Editing a nanobody against a DUF2019 domain-containing protein

The starting design is a 116-residue nanobody that sits against a largely helical surface of its target, a DUF2019 domain-containing protein from Eubacteriales. All complexes described here are computer models, and the binding outcomes are predicted from them rather than measured.

Target sequence: MEQVQRLIEEFITACMRLQESEEAGDYKTTNLQYDKLKKIRANLRTIGKHAFEEIIPLISNENIYVRYNAAFSIIPIEPEKARNTLNEIANSRGIIAFTSKMTLQEWDNGNLKFD

Starting nanobody: EVQLVESGGGQVETGGSLRLSCQASGSYGEVYNRAWFRQRPGKEREFVATIARDEDSGTYGSSVKGRFTISRDNAKSTVYLQMNSLKPEDTAVYYCYAMNPSLFSWGQGTQVTVSS

In silico complex, binder last:
């Protein structure tokens, strides 16, 4: 319980730092935050399905990077919600809109892998 | 993790050409979807071109279509951006971006300067 909430808070923090670093052109920090999000997803999966499902509410977060990473993470468990969120982000502006568009293309092509 | 190394930047006169390279290295031998972005002085980073890992042709931003060509050499895990008919407006840092479902990575960028 406390561990899961800590991981969800770390997820949100990593997404916010991802946004800051990507907008600043800090590619090393950006790459690090993507790696951190992968580890957080893995840790939530290890705890169990209930822990991983705590990502789902984050698709409604006010921060677009939190919404993107949450939607990406939940594709295997809530595909309709994930697709709707990714489409909304893809219709926005910036690098994250491109990333969302490419995620949708890879999903439609059957190329996404989920850890 | 995958590491991306851009090269081929430099200074060139208006109307000239440059060829950028983006080589993927690290613990993965896999070829990823690649994209080029650029950041012009005082501007936000913008999309330039993309090529899927299994395709020979790319998609381009409107400002570079017809002048730039993206291509791939899977044996070298390398993606190229051939830039022809360069204009001063193409002056920017060019970034390589790699994507697959569980991995997202940027290179450090390579400077392209187009003089009048």
């Amino acid at each position: 319980m406390e561990q899961v909430q800590r991981l969800i808070e770390e997820f949100i923090t990593a997404c916010m730092r991802l946004q800051e670093s990507e907008e600043a052109g800090d590619y090393k920090t950006t790459n690090l935050q993507y790696d951190k999000l992968k580890k957080i997803r893995a840790n939530l999966r290890t705890i169990g399905k209930h822990a991983f499902e705590e990502i789902i509410p984050l698709i409604s977060n006010e921060n677009i990077y939190v919404r993107y990473n949450a939607a990406f993470s939940i594709i295997p468990i809530e595909p309709e919600k994930a697709r709707n969120t990714l489409n909304e982000i893809a219709n926005s502006r910036g690098i994250i809109a491109f990333t969302s568009k490419m995620t949708l293309q890879e999903w439609d092509n059957g190329n996404l892998k989920f850890d | 993790e995958v590491q991306l190394v851009e090269s081929g930047g430099g200074q060139v006169e208006t109307g000239g050409s440059l060829r950028l390279s983006c080589q993927a290295s690290g613990s993965y031998g896999e070829v990823y979807n690649r994209a080029w972005f650029r950041q012009r002085p005082g501007k936000e980073r913008e999309f330039v071109a993309t090529i899927a890992r299994d395709e020979d042709s790319g998609t381009y931003g409107s400002s570079v279509k017809g002048r730039f060509t993206i291509s791939r050499d899977n044996a070298k895990s390398t993606v190229y951006l051939q830039m022809n008919s360069l204009k001063p407006e193409d002056t920017a840092v060019y970034y390589c971006y790699a994507m697959n479902p569980s991995l997202f990575s940027w290179g450090q960028g390579t400077q392209v300067t187009v003089s009048s």

Residues are numbered sequentially along each chain, not by an antibody scheme. The nanobody's Ala35, Phe37, Phe47, Thr50 and Tyr97 gather around target Phe98, and Tyr97 also hydrogen-bonds to target Thr99. In the framework, Trp106 and Gln108 hydrogen-bond to target Glu22 and Tyr27, respectively. Among the binding loops, or CDRs, CDR1 reaches target Glu106 through Asn33, while CDR3 lays Met99, Pro101 and Phe104 against the surface.

Each mutant is made from the current lead, the best design so far, and compared with it. Edits are always in the nanobody, and residues belong to the nanobody unless marked as the target's.

1. A35D with S102R is predicted to impair binding. In the current lead, Ala35 rests against target Phe98, and Ser102 grazes target Lys38, Phe72, Lys113 and Asp115. The mutant cannot be placed reliably. A carboxylate beside an aromatic ring and an arginine near lysines are both plausible costs.

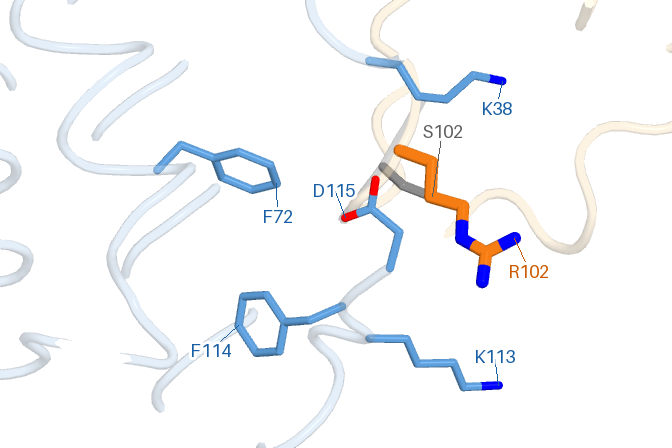
S102R is shown near target Lys38, Phe72, Lys113 and Asp115, with the old side chain gray, the new one orange and target residues blue. Each close-up shows one of several predicted models, with close polar atoms joined by dashes; only those that persist from model to model count as bonds in the text.

2. T50K and Y97G together are predicted to impair binding. Both original side chains touch target Phe98, and glycine cannot reproduce the tyrosine's hydrogen bond to target Thr99. No dependable pose emerges, but removing a ring and adding a charge probably spoils this nonpolar patch.

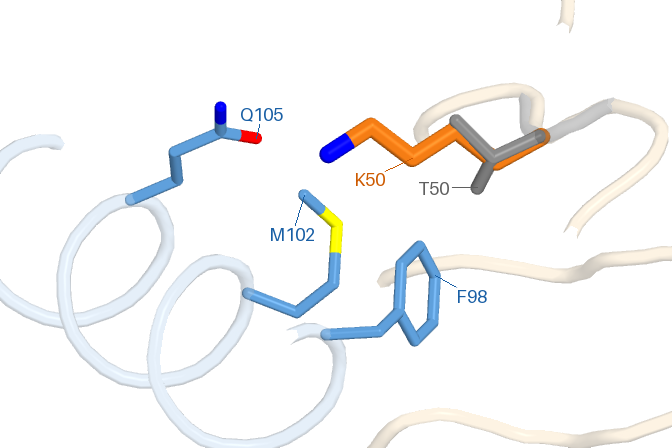
T50K is overlaid on the earlier design's pose beside target Phe98, Met102 and Gln105.

3. The CDR3 edits M99T, S102Y, L103Y and F104Y are predicted to impair binding. Tyr102 hydrogen-bonds to the backbone of target Lys113 and Phe114, Tyr104 trades target Phe72 for a hydrogen bond to target Tyr68, and Tyr103 hardly reaches the surface. Thr99 keeps target Met102 but loses target Thr103. The contacts do not clearly explain the result, a reminder that added hydrogen bonds need not make a better design.

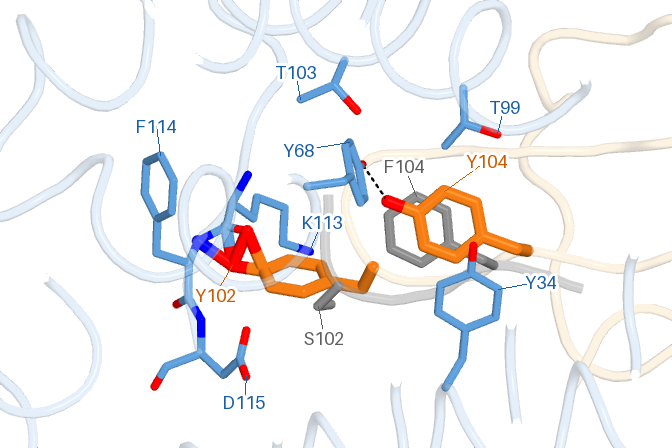
F104Y and S102Y appear with target Tyr34, Tyr68, Lys113 and Phe114.

4. Combining N33Y, A35D and L103R is predicted to impair binding. Tyr33 lies against target Met102 and Glu106 without the asparagine's hydrogen bond, and Arg103 comes close to the like charge of target Lys38. Asp35 still touches target Phe98, but Tyr97 no longer does. Stripping water from a carboxylate to press it against that ring may be costly.

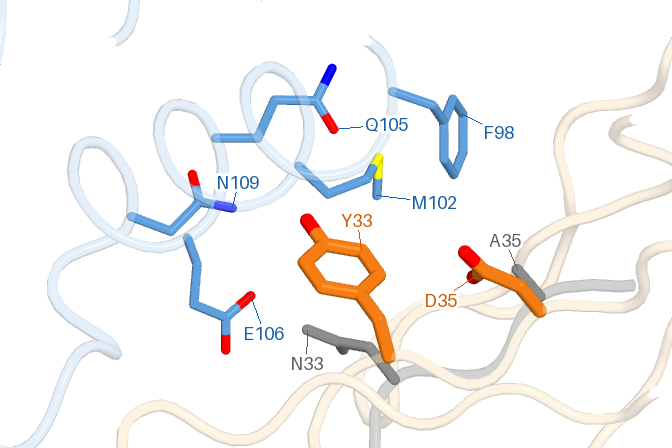
N33Y and A35D are drawn with target Phe98, Met102 and Glu106.

5. For M99S with S105N, the prediction is impaired binding. Met99 leans on target Met102 and Thr103, whereas the short serine only brushes the former. Asn105 remains marginal, Ser102 gains target Asp115, and Phe104 loses target Phe72. Reduced nonpolar packing is a likely cause.

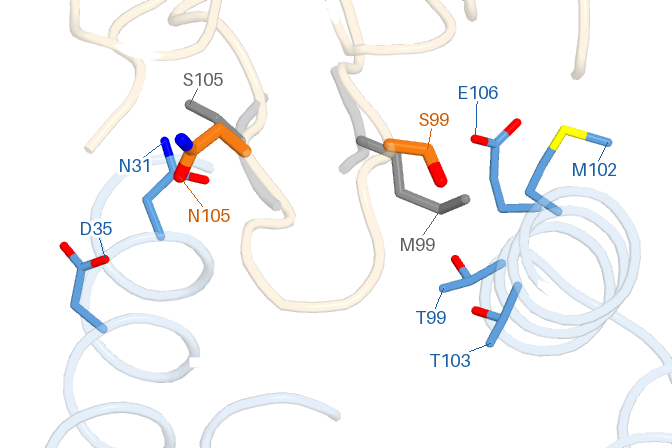
M99S and S105N are shown with target Asn31, Asp35, Met102 and Thr103.

6. Combining Y32F, N33L, P101D and L103R is predicted to improve binding. Two positions without stable contacts now engage: Phe32 meets target Glu106 and Asn111, and Arg103 lies on target Tyr34 and forms a salt bridge with target Asp35. Leu33 exchanges a hydrogen bond for packing against target Met102 and Glu106, while Asp101 keeps target Lys113 but loses target Leu112. Arg103 sits near a like charge in mutant 4, so its value seems to depend on its setting. All four edits are carried forward.

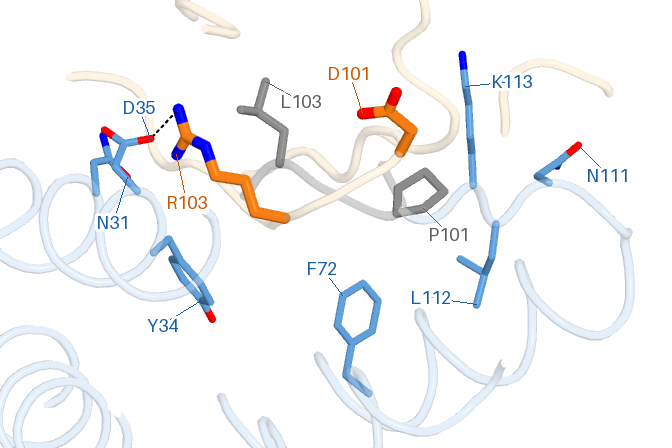
P101D and L103R appear beside target Tyr34, Asp35, Leu112 and Lys113.

7. The mutant carrying V31L, M99L and N100K is predicted to improve binding. Positions 31 and 100 make no lasting contact before or after, and Leu99 only grazes target Leu112, touching less than the methionine does. Elsewhere, Leu33 reaches target Phe98, Ser102 meets target Phe72, and the Asp101 backbone hydrogen-bonds to target Lys38, though other contacts lapse. The benefit may be indirect, through loop shape. This mutant becomes the current lead.

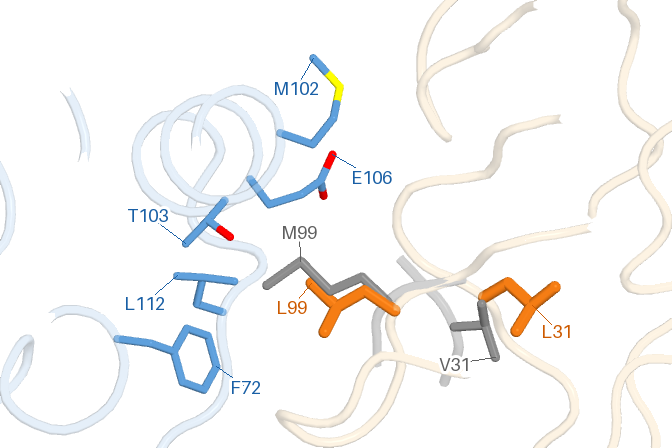
M99L and V31L are drawn with target Met102, Thr103, Glu106 and Leu112.

8. S102G plus S105Y is predicted to impair binding. Ser102 touches target Phe72 and hydrogen-bonds to target Arg41 and the target Lys113 backbone, while glycine retains only glancing contact. Tyr105 stays peripheral, Arg103 gains target Lys38, and Leu33 leaves target Phe98. In this pose, losing the serine's bonds without replacement may be the cost.

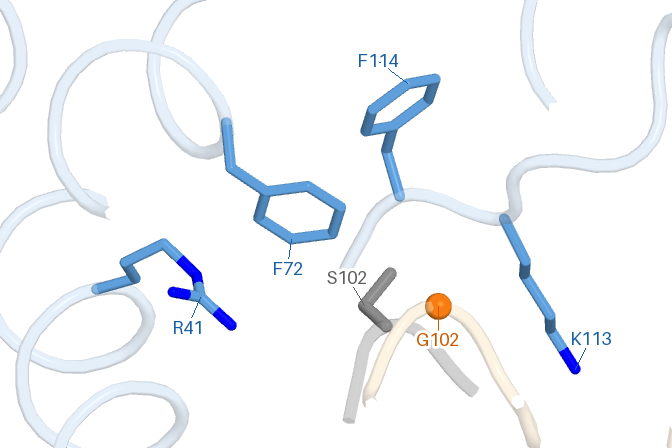
S102G is shown among target Arg41, Phe72, Lys113 and Phe114.

9. Together, A35S, Y97N and S102P are predicted to impair binding severely. There is no trustworthy pose to inspect. Ser35 and Asn97 would offer target Phe98 a more polar surface, and proline would constrain CDR3 while removing the serine hydroxyl that bonds to target Lys113. Any of these could contribute.

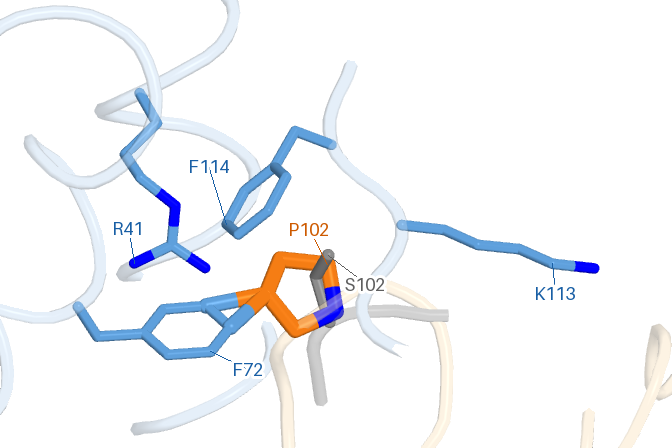
S102P appears with target Arg41, Phe72, Lys113 and Phe114.

10. With A52V, E55F and Y97L, binding is predicted to be greatly impaired. The two CDR2 positions lose their faint contact with target Gln105. Leu97 still touches target Phe98 but cannot make the tyrosine's hydrogen bonds to target Tyr34 and Thr99, and CDR3 backbone bonds to target Lys38 and Arg41 also disappear. Nonpolar contact alone may be insufficient at position 97.

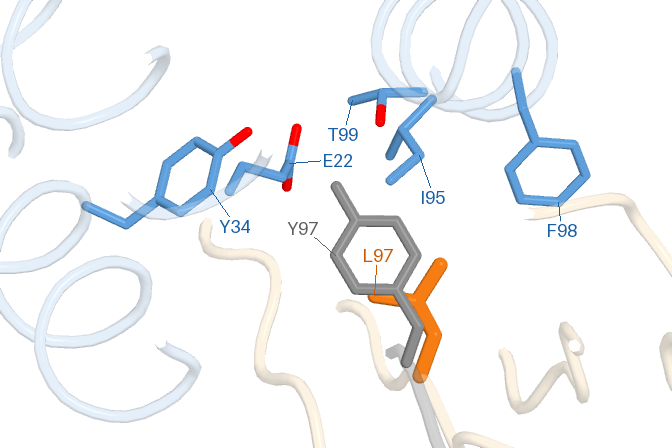
Y97L is drawn with target Tyr34, Ile95, Phe98 and Thr99.

11. Pairing A35P with D101N is predicted to impair binding sharply. Pro35 touches target Phe98 and Met102, but Leu33 and Tyr97 both lose target Phe98. Asn101 lacks the aspartate's backbone bond to target Lys38. Proline may distort the strand that holds it, outweighing the few contacts gained.

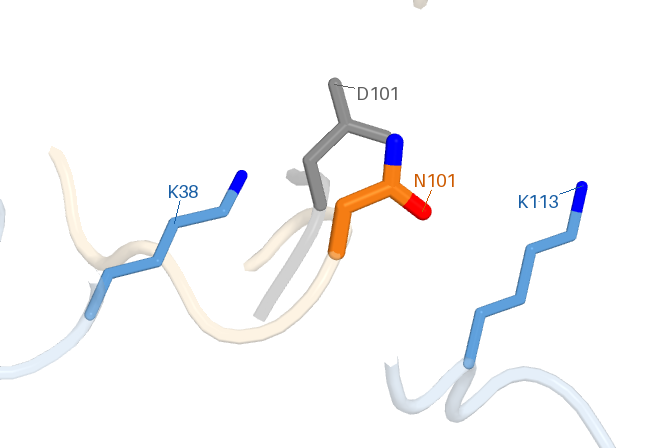
D101N is shown beside target Lys38 and Lys113.

12. F32Y with F104A is predicted to improve binding. Tyr32 lets go of target Asn111, and Ala104 replaces ring packing against target Tyr34, Tyr68 and Thr99 with a backbone hydrogen bond to target Tyr34. The nanobody shifts, giving up several hydrogen bonds while Arg53 forms a salt bridge with target Glu106 and Leu99 settles on target Thr99 and Met102. Removing the bulky ring may permit a better overall fit. Both edits enter the current lead.

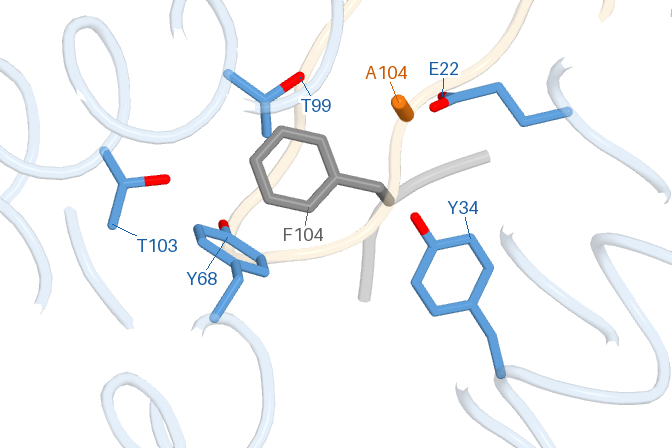
F104A appears among target Glu22, Tyr34, Tyr68 and Thr99.

13. L33N and Y97F are jointly predicted to impair binding. Asn33 keeps target Met102 and regains its hydrogen bond to target Glu106. Phe97 stays on target Phe98 but lacks the hydroxyl that bonds to target Thr99. As in mutant 10, that loss is a reasonable suspect, though it is not tested alone.

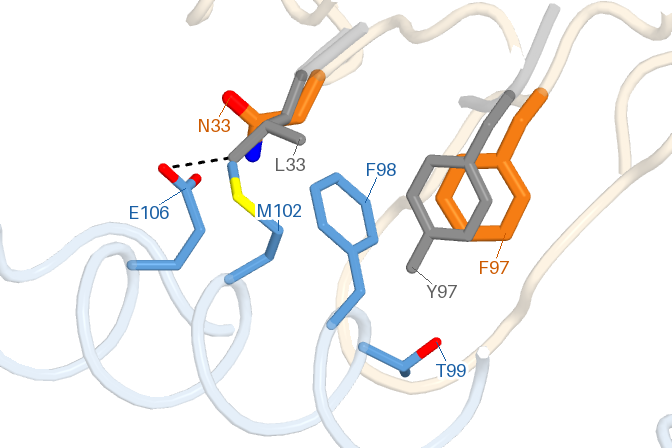
L33N and Y97F are drawn with target Phe98, Thr99, Met102 and Glu106.

14. The set L33I, R53S, D54T and S102M is predicted to impair binding greatly. Ser53 loses the salt bridge to target Glu106, although Ile33 now touches that residue, and position 54 stays clear of the interface. Met102 reaches target Phe72, Thr103 and Leu112, but the backbone bonds from positions 102 and 104 to target Tyr34 vanish. Both the lost charge pair and a displaced CDR3 could matter.

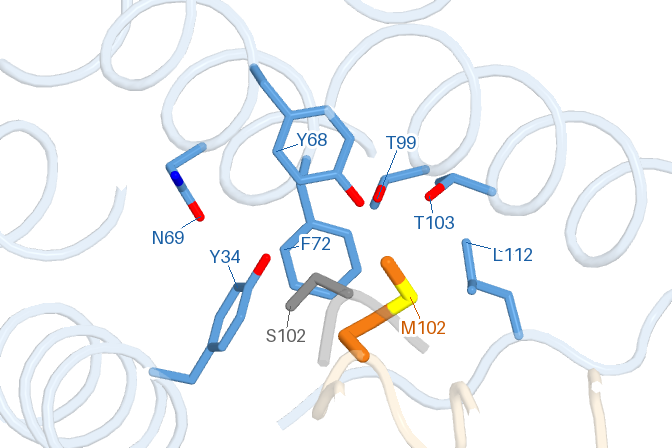
S102M is shown with target Tyr34, Tyr68, Phe72, Thr103 and Leu112.

15. Making D54S and L99F is predicted to impair binding. Position 54 again has no stable partner. Phe99 keeps the leucine's contacts and adds target Thr103 and Glu106, but Ala104 loses its backbone bond to target Tyr34. The larger ring may gain its contacts at the expense of the loop's fit.

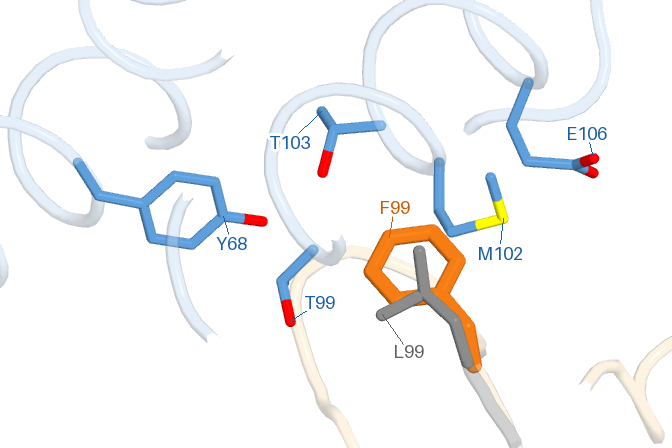
L99F appears beside target Thr99, Met102, Thr103 and Glu106.

16. For A35D, Y97F and S102R, severely impaired binding is predicted. The mutant's placement is too uncertain to assign contacts. Judging from the current lead, it would put a charge by target Phe98, remove the bond to target Thr99, and crowd the serine's site against target Tyr68 and Phe72.

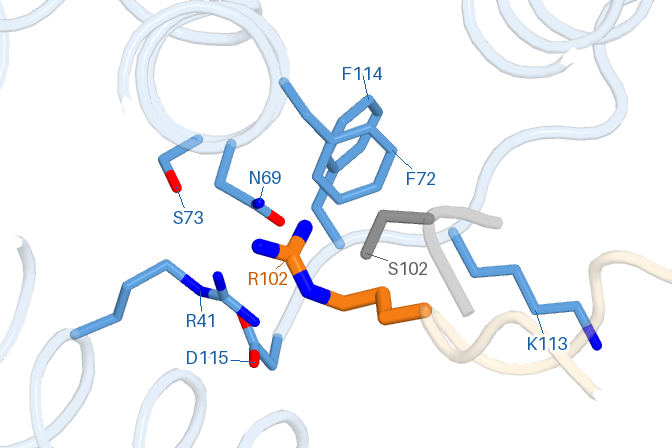
S102R is overlaid on the earlier design's pose near target Arg41, Phe72 and Lys113.

17. A35R together with R53H is predicted to impair binding heavily. Again the model offers no reliable arrangement. Arginine is probably too long and too polar for the alanine's place against target Phe98, and histidine is unlikely to sustain the salt bridge to target Glu106.

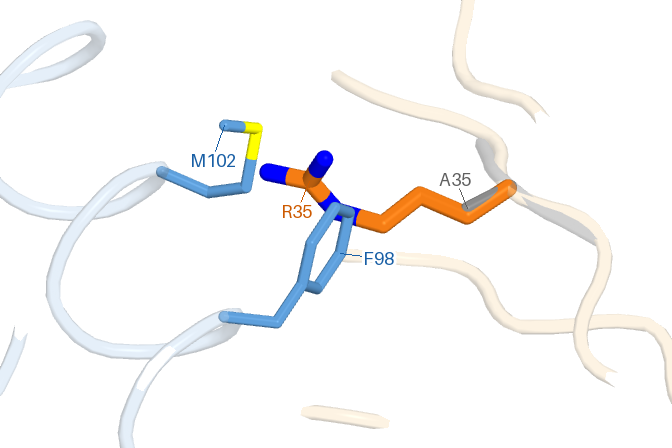
A35R is laid onto the earlier design's pose beside target Phe98 and Met102.

18. Y32F plus S102G is predicted to improve binding. Phe32 rests on target Gln105 and Glu106, where the tyrosine has no steady hold. Gly102 exchanges the serine's contacts for backbone hydrogen bonds to target Tyr68 and Glu106, while the Arg53 salt bridge and some CDR3 packing are lost. Unlike in mutant 8, glycine finds new partners, perhaps because the pose has since shifted. Both edits are kept.

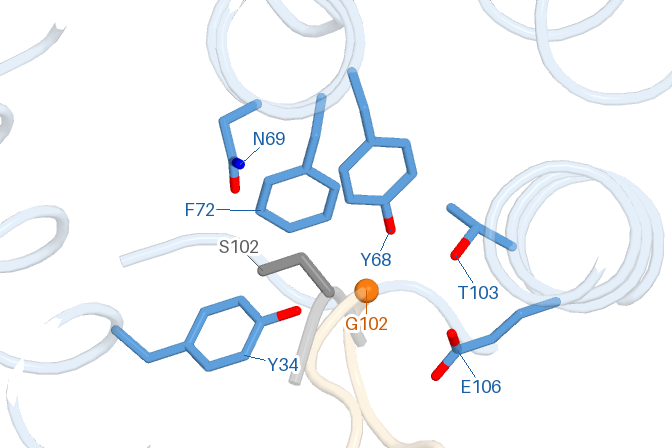
S102G is drawn among target Tyr34, Tyr68, Phe72 and Glu106.

19. L99A with A104S is predicted to impair binding greatly. Ala99 still touches target Met102, and Ser104 turns a light contact with target Glu22 into a hydrogen bond. These contacts do not explain so large a setback, though alanine may leave the leucine's space underfilled.

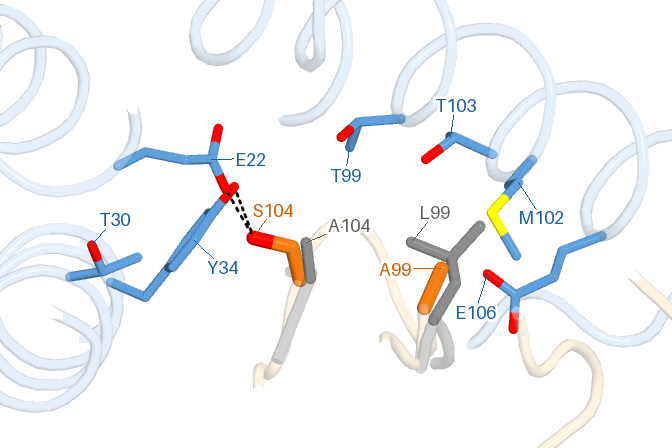
A104S and L99A appear with target Glu22, Tyr34, Thr99 and Met102.

Mutant 18 is the best design overall, with predicted binding far better than that of the starting nanobody. It differs from the start by V31L, Y32F, N33L, M99L, N100K, P101D, S102G, L103R and F104A.

Final nanobody: EVQLVESGGGQVETGGSLRLSCQASGSYGELFLRAWFRQRPGKEREFVATIARDEDSGTYGSSVKGRFTISRDNAKSTVYLQMNSLKPEDTAVYYCYALKDGRASWGQGTQVTVSS

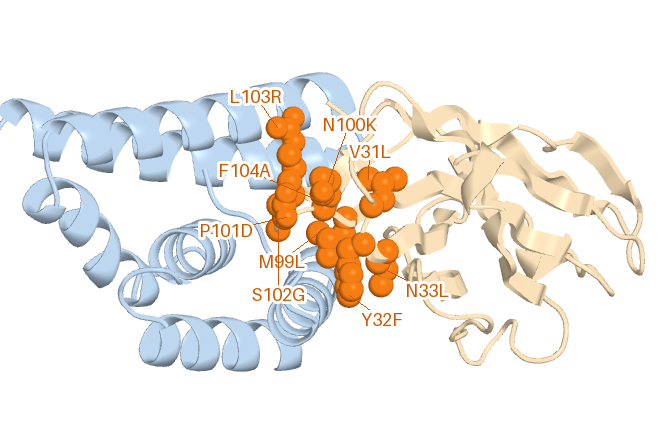
The whole final complex shows the target in pale blue and the nanobody in pale orange, with side chains that differ from the start as orange spheres.

The predictions favor a nonpolar cradle for target Phe98, built from Ala35, Phe37, Phe47, Thr50 and Tyr97. Position 35 appears to need a small nonpolar side chain, and position 97 a tyrosine whose hydroxyl reaches target Thr99. The framework contacts of Arg45, Trp106 and Gln108 with target Ile95, Glu22 and Tyr27 are present in both the starting and final designs, though untested by edits.

Around this core, the favored design has leucines at 33 and 99 against target Met102, a phenylalanine at 32 against target Gln105 and Glu106, and an arginine at 103 paired with target Asp35. In the final pose, glycine at 102 and alanine at 104 seem to let the CDR3 backbone approach closely enough to bond with target Tyr68, Glu106 and Lys113.

The predictions disfavor mutants that put charged, polar or proline replacements at 35, remove Tyr97, place a bulky residue at 102, or make position 99 either small or aromatic. Because every mutant combines edits, these preferences are inferences from recurring patterns, and each is best judged in the pose where it will be used.